Scientist: How does a small protein grip a site made mostly of β-strands, where backbone groups need hydrogen-bond partners and greasy side chains need cover? The target is a pectate lyase from Actinomadura, possibly just one domain, and the binder is a 74-residue minibinder.

Target: MKLRRSLTGTALAALALAAPQTTLPRALAKGVVPCHGGTGDARALAKAFRAGGEIHLAKECVYTVKAPAAARAALPRVTRDTGVDGAGSAIQWSGPRALLDIAPDANVTFTDVRLENTSGGAQIAVGKGGHLIIGGGSHFFGLNA

Starting binder: MLTIIIRQPKNGKPAVRITPDDGEAIQKKLDGDKIEVTVISDDGSLFKFVVEKDPDDPDRILVKPLEYIEKDDD

Structure prediction before any mutation:
């Protein structure tokens, strides 16, 4: 009986490419969140918060974040320890929702960054065992009456 | 350098730790286990926030900005 199977095909190439390369690029987690003429890339910022780890903002920039109406917070829920170096820049959001929801046992540090709600409902939620750290050069306020 | 650590302990009330304890940021306990934090910014302006339990989720606390005061005299 002949076994000239085509099992020796190169299907392996597709599998090898899919597994290791589908994760979030490490450069994004370590790179500066893009800024274009003072306007920060809010989608890239949200991706950075989903990845966790170190987030670096561009100087002289404002990142205005929005979320779908059903979302509890303007940024993705933080489940991994996350540190933000704002480089003196701002993260702004509006509406009654929190900026951020910190999961249980997760830690978030904001350094050298302004956190500004432009209409109300400015809050950060912290889960049991979690920490919010506001480091030097940071501001946290809402612009309301 | 100023650091304000806000935590939800697994056992106990919301807690705030401020370092260094040199008066640039201060905490004050309010009714209902709330903690008010006042920070004097480098430009002399002032912002306040409050740390309180989430009324809708006993396993969470909320950190809410309370007010912002520019340095200008009044």

Colleague: Here it pairs backbones. The binder's first strand runs along the target's Leu132 and Ile134, its sixth runs along Ile124 and Val126, and its fifth faces His139 and Phe140. Binder residues we discuss are numbered below 70, target residues above. All structures and outcomes are computed, not measured by experiment.

Scientist: The first round changes Glu67 to Pro. This sixth-strand glutamate has no lasting contact with the target. What happens?

Colleague: Predicted binding is about the same. Proline makes no contact either, and although some first-strand contacts drop away, the position seems to matter little. The starting sequence remains the working design.

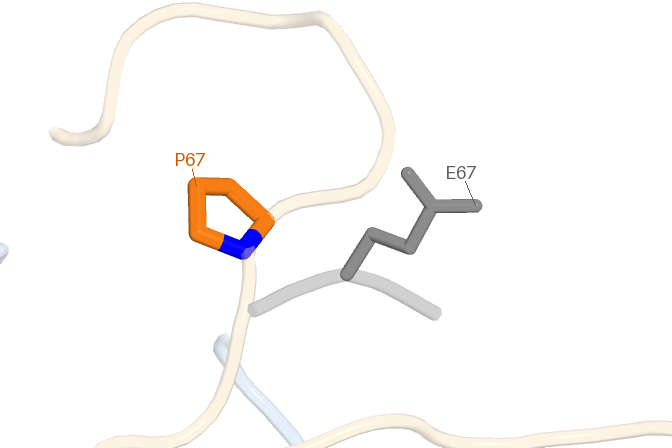
Glu67 to Pro, with the old side chain gray and the new one orange; target residues, blue in these close-ups, are too distant to appear. Each close-up shows one of several predicted models, with close polar atoms joined by dashes; the text goes by what most predictions agree on, which may be fewer bonds.

Scientist: What about Lys10 to Arg? This loop lysine forms a salt bridge with the target's Asp105 and rests against Lys128 and Gly129.

Colleague: It ranks about level, so Lys10 stays. Arginine keeps the charge but holds none of those contacts, which suggests the salt bridge contributes little.

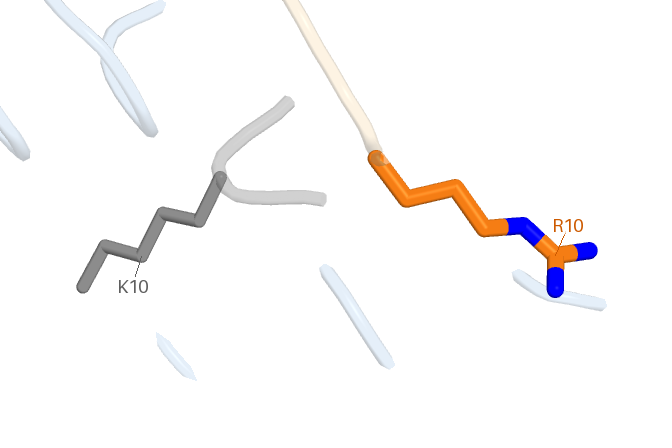
Lys10 to Arg, with the old binder laid onto the new pose and no target residue near enough to draw.

Scientist: And Leu2 to Met? The leucine, in the opening loop, hydrogen-bonds backbone to backbone with the target's Gly136.

Colleague: The modelled interaction is essentially unchanged, and the edit is left out. Methionine makes the same bond, which needs no particular side chain.

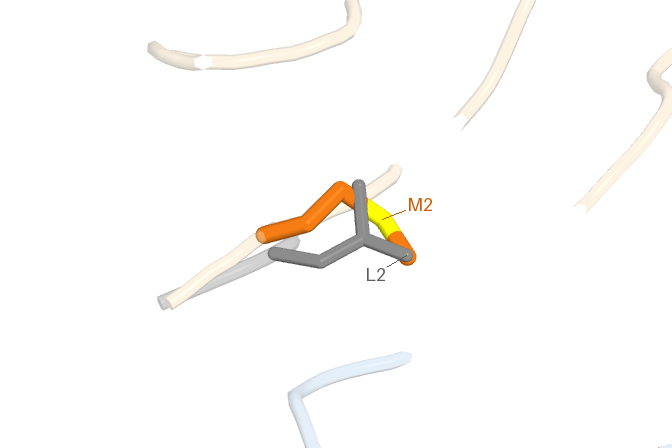
Leu2 to Met, with no target residue close enough to show.

Scientist: Suppose that same Gly136 partner becomes shorter and branched, Leu2 to Val?

Colleague: Again predicted binding holds level, and Leu2 stays. The bond survives, so all three residues apparently serve through their backbone.

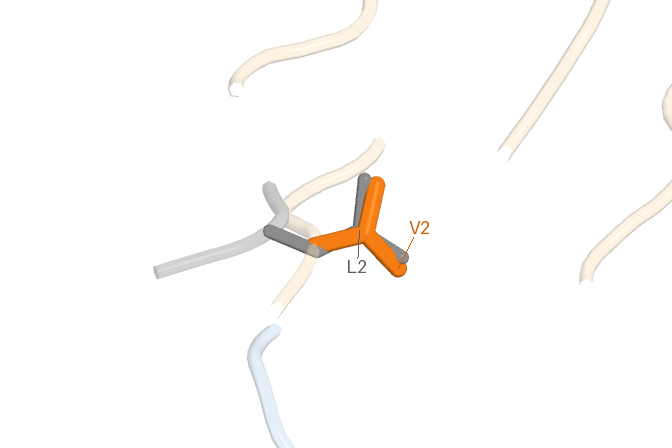
Leu2 to Val, with no target residue within drawing range.

Scientist: Next is Phe47 to Trp, on the fifth strand. The phenylalanine lies against the target's His139 and Phe140.

Colleague: This is expected to be a stronger binder, and it becomes the working design. Tryptophan keeps those neighbours and reaches Ile134. In the working design it also touches Ser138 and hydrogen-bonds to its backbone. The larger ring probably covers more hydrophobic surface, while its NH offers a donor that phenylalanine lacks.

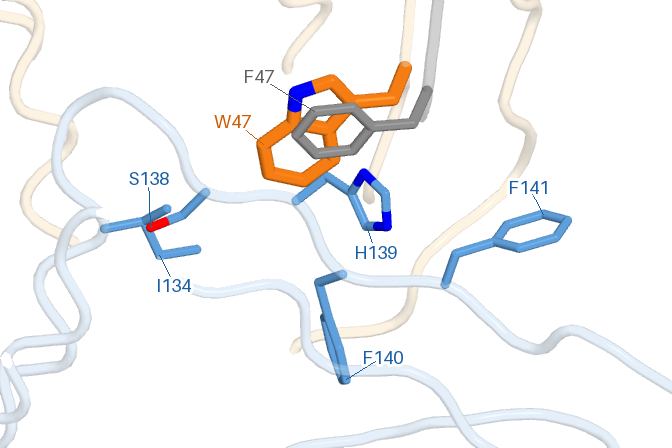
Phe47 to Trp beside the target's Ile134, Ser138, His139, Phe140 and Phe141.

Scientist: What does Pro9 to Lys do? That first-strand proline only grazes the target's Lys128 and Gly129.

Colleague: Predicted binding is stronger, so Lys9 joins Trp47 in the working design. The lysine has no persistent target contact. The binder's Arg60 gains contact with Ala125, while its Gln8 loses its hold on Gly127, Lys128 and Gly129. Removing proline may relax the strand, but the contacts don't explain the gain.

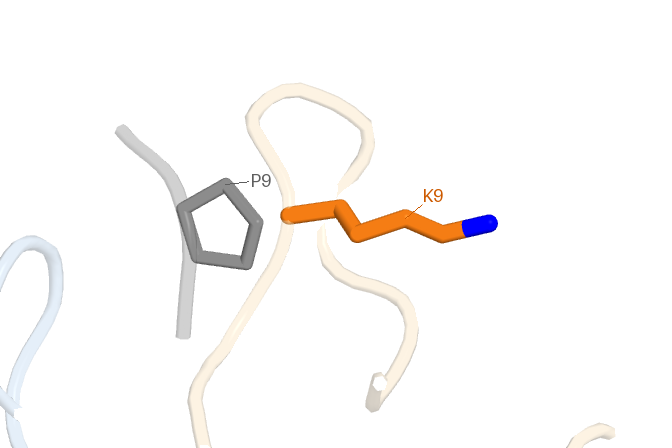
Pro9 to Lys, with no target residue close enough to be drawn.

Scientist: Now Ile6 to Tyr. This first-strand isoleucine pairs its backbone with the target's Leu132 and nestles against that residue.

Colleague: The modelled interaction gets far weaker, and Ile6 stays. Tyrosine loses both contacts, and the damage spreads: the binder's Leu2 and Ile4 lose their backbone bonds, and Ile5 leaves Ile133. The long ring probably cannot fit and pries the strand away.

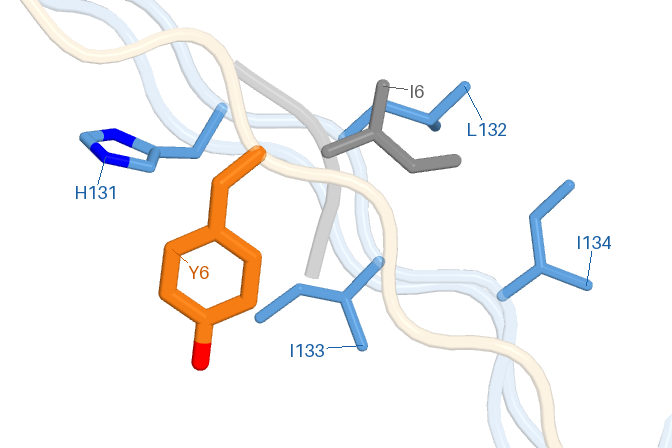
Ile6 to Tyr with the target's His131, Leu132, Ile133 and Ile134.

Scientist: How about Pro65 to Gly? This sixth-strand proline sits against the target's Ala122, Phe140 and Phe141.

Colleague: It ranks much the same, so the working design keeps proline. Glycine gives up that packing but forms a backbone hydrogen bond with Ala122, and the binder's Lys64 meets Gln123. The gains plausibly offset the loss.

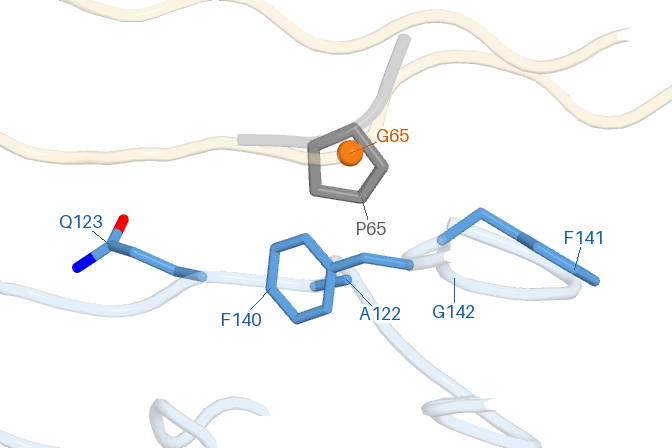
Pro65 to Gly among the target's Ala122, Gln123, Phe140, Phe141 and Gly142.

Scientist: And Pro65 to Asn, replacing the same ring beside Ala122 and the phenylalanines?

Colleague: That is expected to be a far weaker binder, and it is dropped. Asparagine bonds to Ala122 just as glycine does, so losing the ring alone is an unlikely cause. Here the binder's Val63 also leaves Phe140, Tyr68 leaves Phe141 and Leu2 loses its bond to Gly136, though Gln8 gains hydrogen bonds. A polar side chain may disturb the aromatic patch in a way that glycine, having none, does not.

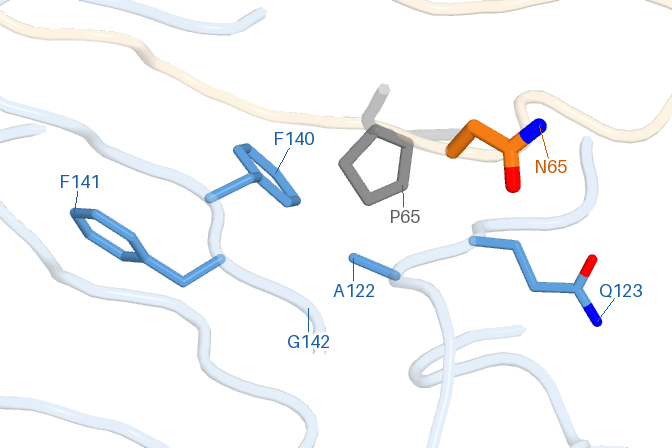
Pro65 to Asn among the target's Ala122, Gln123, Phe140, Phe141 and Gly142.

Scientist: What of Val63 to Ile, on the same strand? Valine pairs with the backbone of the target's Ile124 and touches Leu132 and Phe140.

Colleague: Predicted binding hardly moves, and Val63 stays. Isoleucine retains everything and adds packing against Ile124, while the binder's Arg60 slips off Ala125. There seems to be room for an extra methyl, but no net reward.

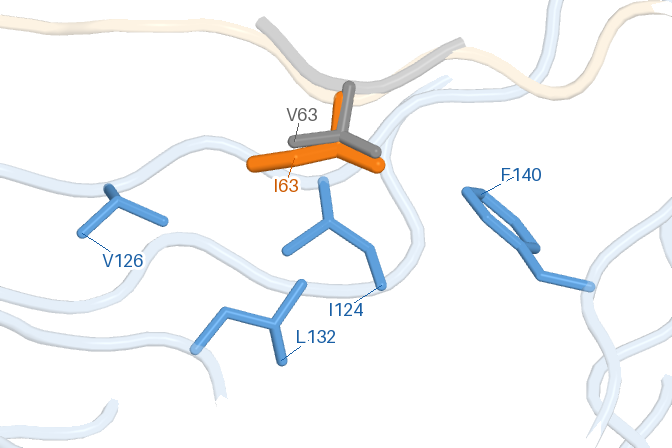
Val63 to Ile with the target's Ile124, Val126, Leu132 and Phe140.

Scientist: Next door, Leu62 to Gln? The leucine lies across the target's Gln123 and Ala125.

Colleague: It ranks worse, so leucine remains. Glutamine merely brushes Gln123, Ile124 and Ala125. It likely trades snug nonpolar contact for an amide that finds no partner.

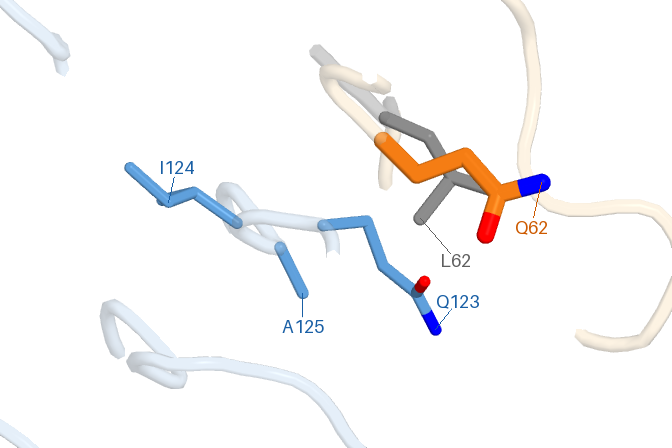
Leu62 to Gln opposite the target's Gln123, Ile124 and Ala125.

Scientist: This round changes Trp47 to Gln. Tryptophan contacts the target's Ile134, Ser138, His139 and Phe140, and hydrogen-bonds to the Ser138 backbone.

Colleague: Predicted binding is weaker, and Trp47 stays. Glutamine touches His139 and hydrogen-bonds to the Phe140 backbone, but no longer covers Ile134 or Phe140. A hydrogen bond apparently cannot replace the broad ring.

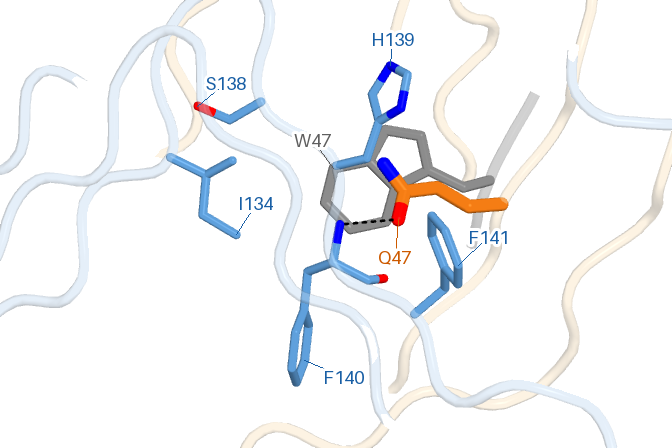
Trp47 to Gln beside the target's Ile134, Ser138, His139, Phe140 and Phe141.

Scientist: And Ile61 to Val? This sixth-strand isoleucine leans on the target's Val126 and pairs with its backbone.

Colleague: The modelled interaction is comparable, so Ile61 is kept. Valine preserves both contacts. Both side chains are β-branched and suit a strand, and the extra methyl seems dispensable.

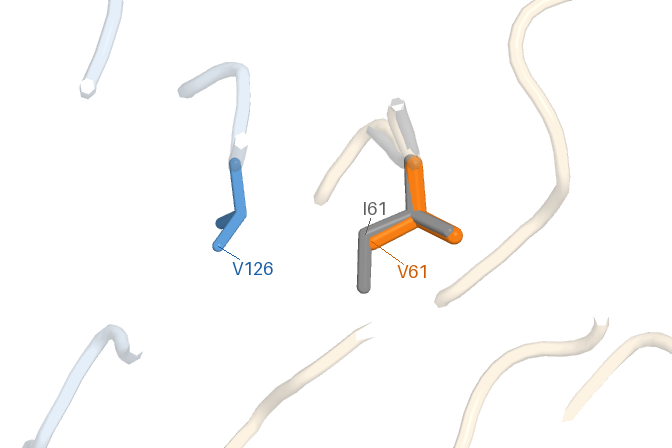
Ile61 to Val next to the target's Val126.

Scientist: What about Arg60 to Lys, on that strand too? Arginine forms a salt bridge with the target's Asp101 and touches Ala125, but sits near the like-charged Arg72.

Colleague: It ranks about equal, and Arg60 stays. Lysine keeps the salt bridge while losing both the Ala125 contact and the closeness to Arg72. Less packing and less repulsion may cancel.

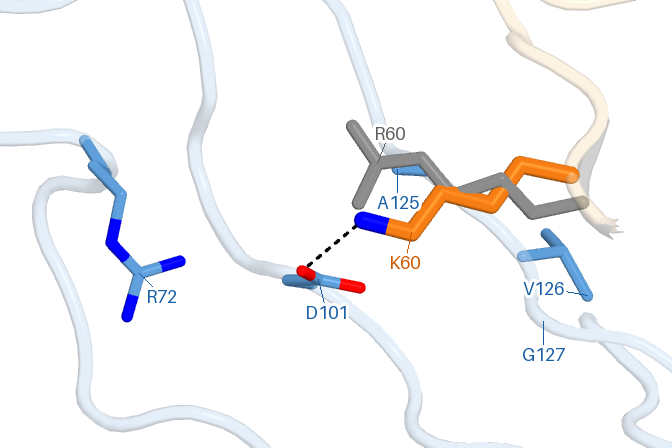
Arg60 to Lys with the target's Arg72, Asp101, Ala125, Val126 and Gly127.

Scientist: Back on the first strand, Ile4 to Tyr? Isoleucine makes a backbone hydrogen bond with the target's Ile134.

Colleague: The modelled interaction gets weaker, so Ile4 remains. Tyrosine keeps that bond and even adds side-chain contact with Ile134, but the binder's Leu2 loses its bond to Gly136. The ring may be nudging the end of the strand out of place.

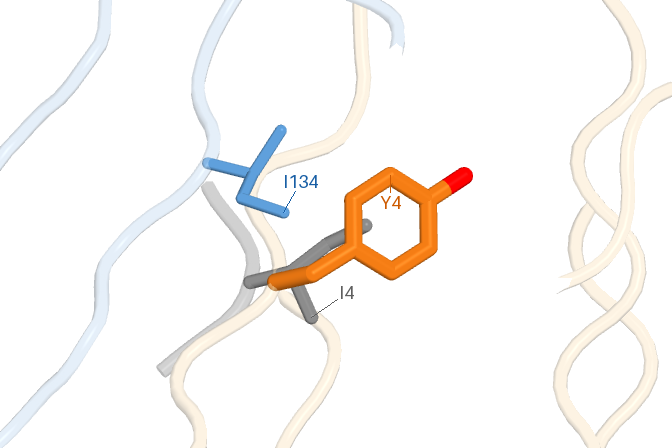
Ile4 to Tyr next to the target's Ile134.

Scientist: How does Trp47 to Thr fare, replacing the ring that spans the target's Ile134, Ser138, His139 and Phe140?

Colleague: It is expected to be a weaker binder, and tryptophan is retained. Threonine touches only Phe141. The binder's Phe49 now meets Phe140, but that seems not to make up for the missing ring. As with glutamine, a smaller polar residue probably leaves too much uncovered.

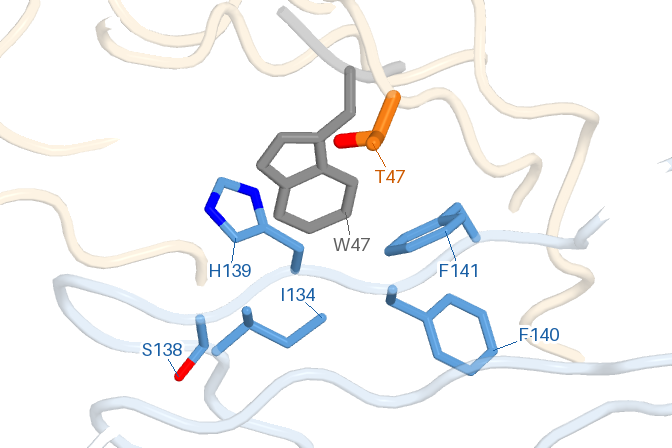
Trp47 to Thr beside the target's Ile134, Ser138, His139, Phe140 and Phe141.

Scientist: And Arg60 to His, at the position that bridges to the target's Asp101, touches Ala125 and lies near Arg72?

Colleague: Predicted binding is about unchanged, so Arg60 stays. Histidine contacts Gly127 instead and has no salt bridge. Taken with lysine, this suggests a positive charge brings little net benefit between a target acid and a target base.

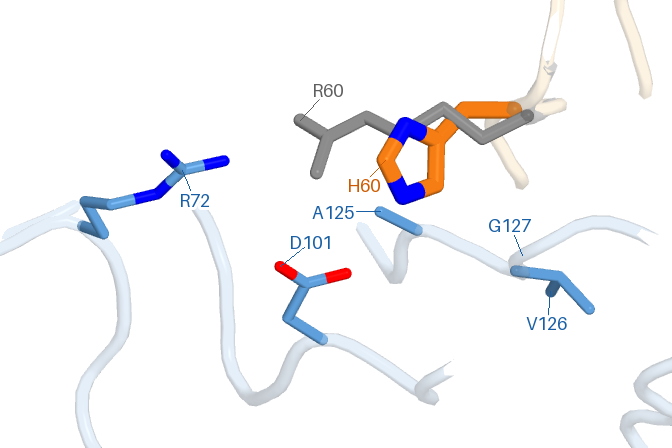
Arg60 to His with the target's Arg72, Asp101, Ala125, Val126 and Gly127.

Scientist: Which design is best overall?

Colleague: The one carrying Phe47 to Trp and Pro9 to Lys. It ranks far better than the start, and its interface is predicted with confidence.

Final binder: MLTIIIRQKKNGKPAVRITPDDGEAIQKKLDGDKIEVTVISDDGSLWKFVVEKDPDDPDRILVKPLEYIEKDDD

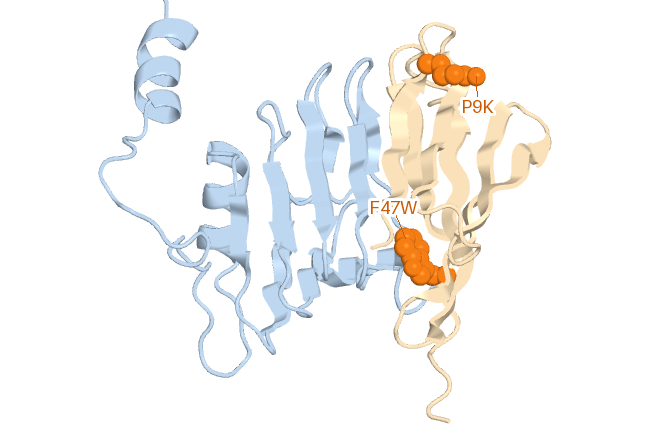
The whole final complex, with the target pale blue, the binder pale orange and the side chains that differ from the start as orange spheres.

Scientist: So what does this target want from a binder?

Colleague: The predictions favor intact backbone pairing along both stretches: binder positions 2, 4 and 6 with the target's Gly136, Ile134 and Leu132, and positions 59, 61 and 63 with Lys128, Val126 and Ile124. They favor branched aliphatic side chains at 4, 6, 61 and 63, and leucine at 62 over Gln123 and Ala125. Position 47 does best with a large aromatic, tryptophan, spanning Ile134, His139 and Phe140. Position 65 accepts proline or glycine, and lysine beats proline at 9 for unclear reasons.

Positions 2, 10, 60 and 67 tolerate the edits tried, and the salt bridges at 10 and 60 look optional. The things to avoid are tyrosine at 4 and especially 6, smaller polar residues at 47, glutamine at 62 and asparagine at 65.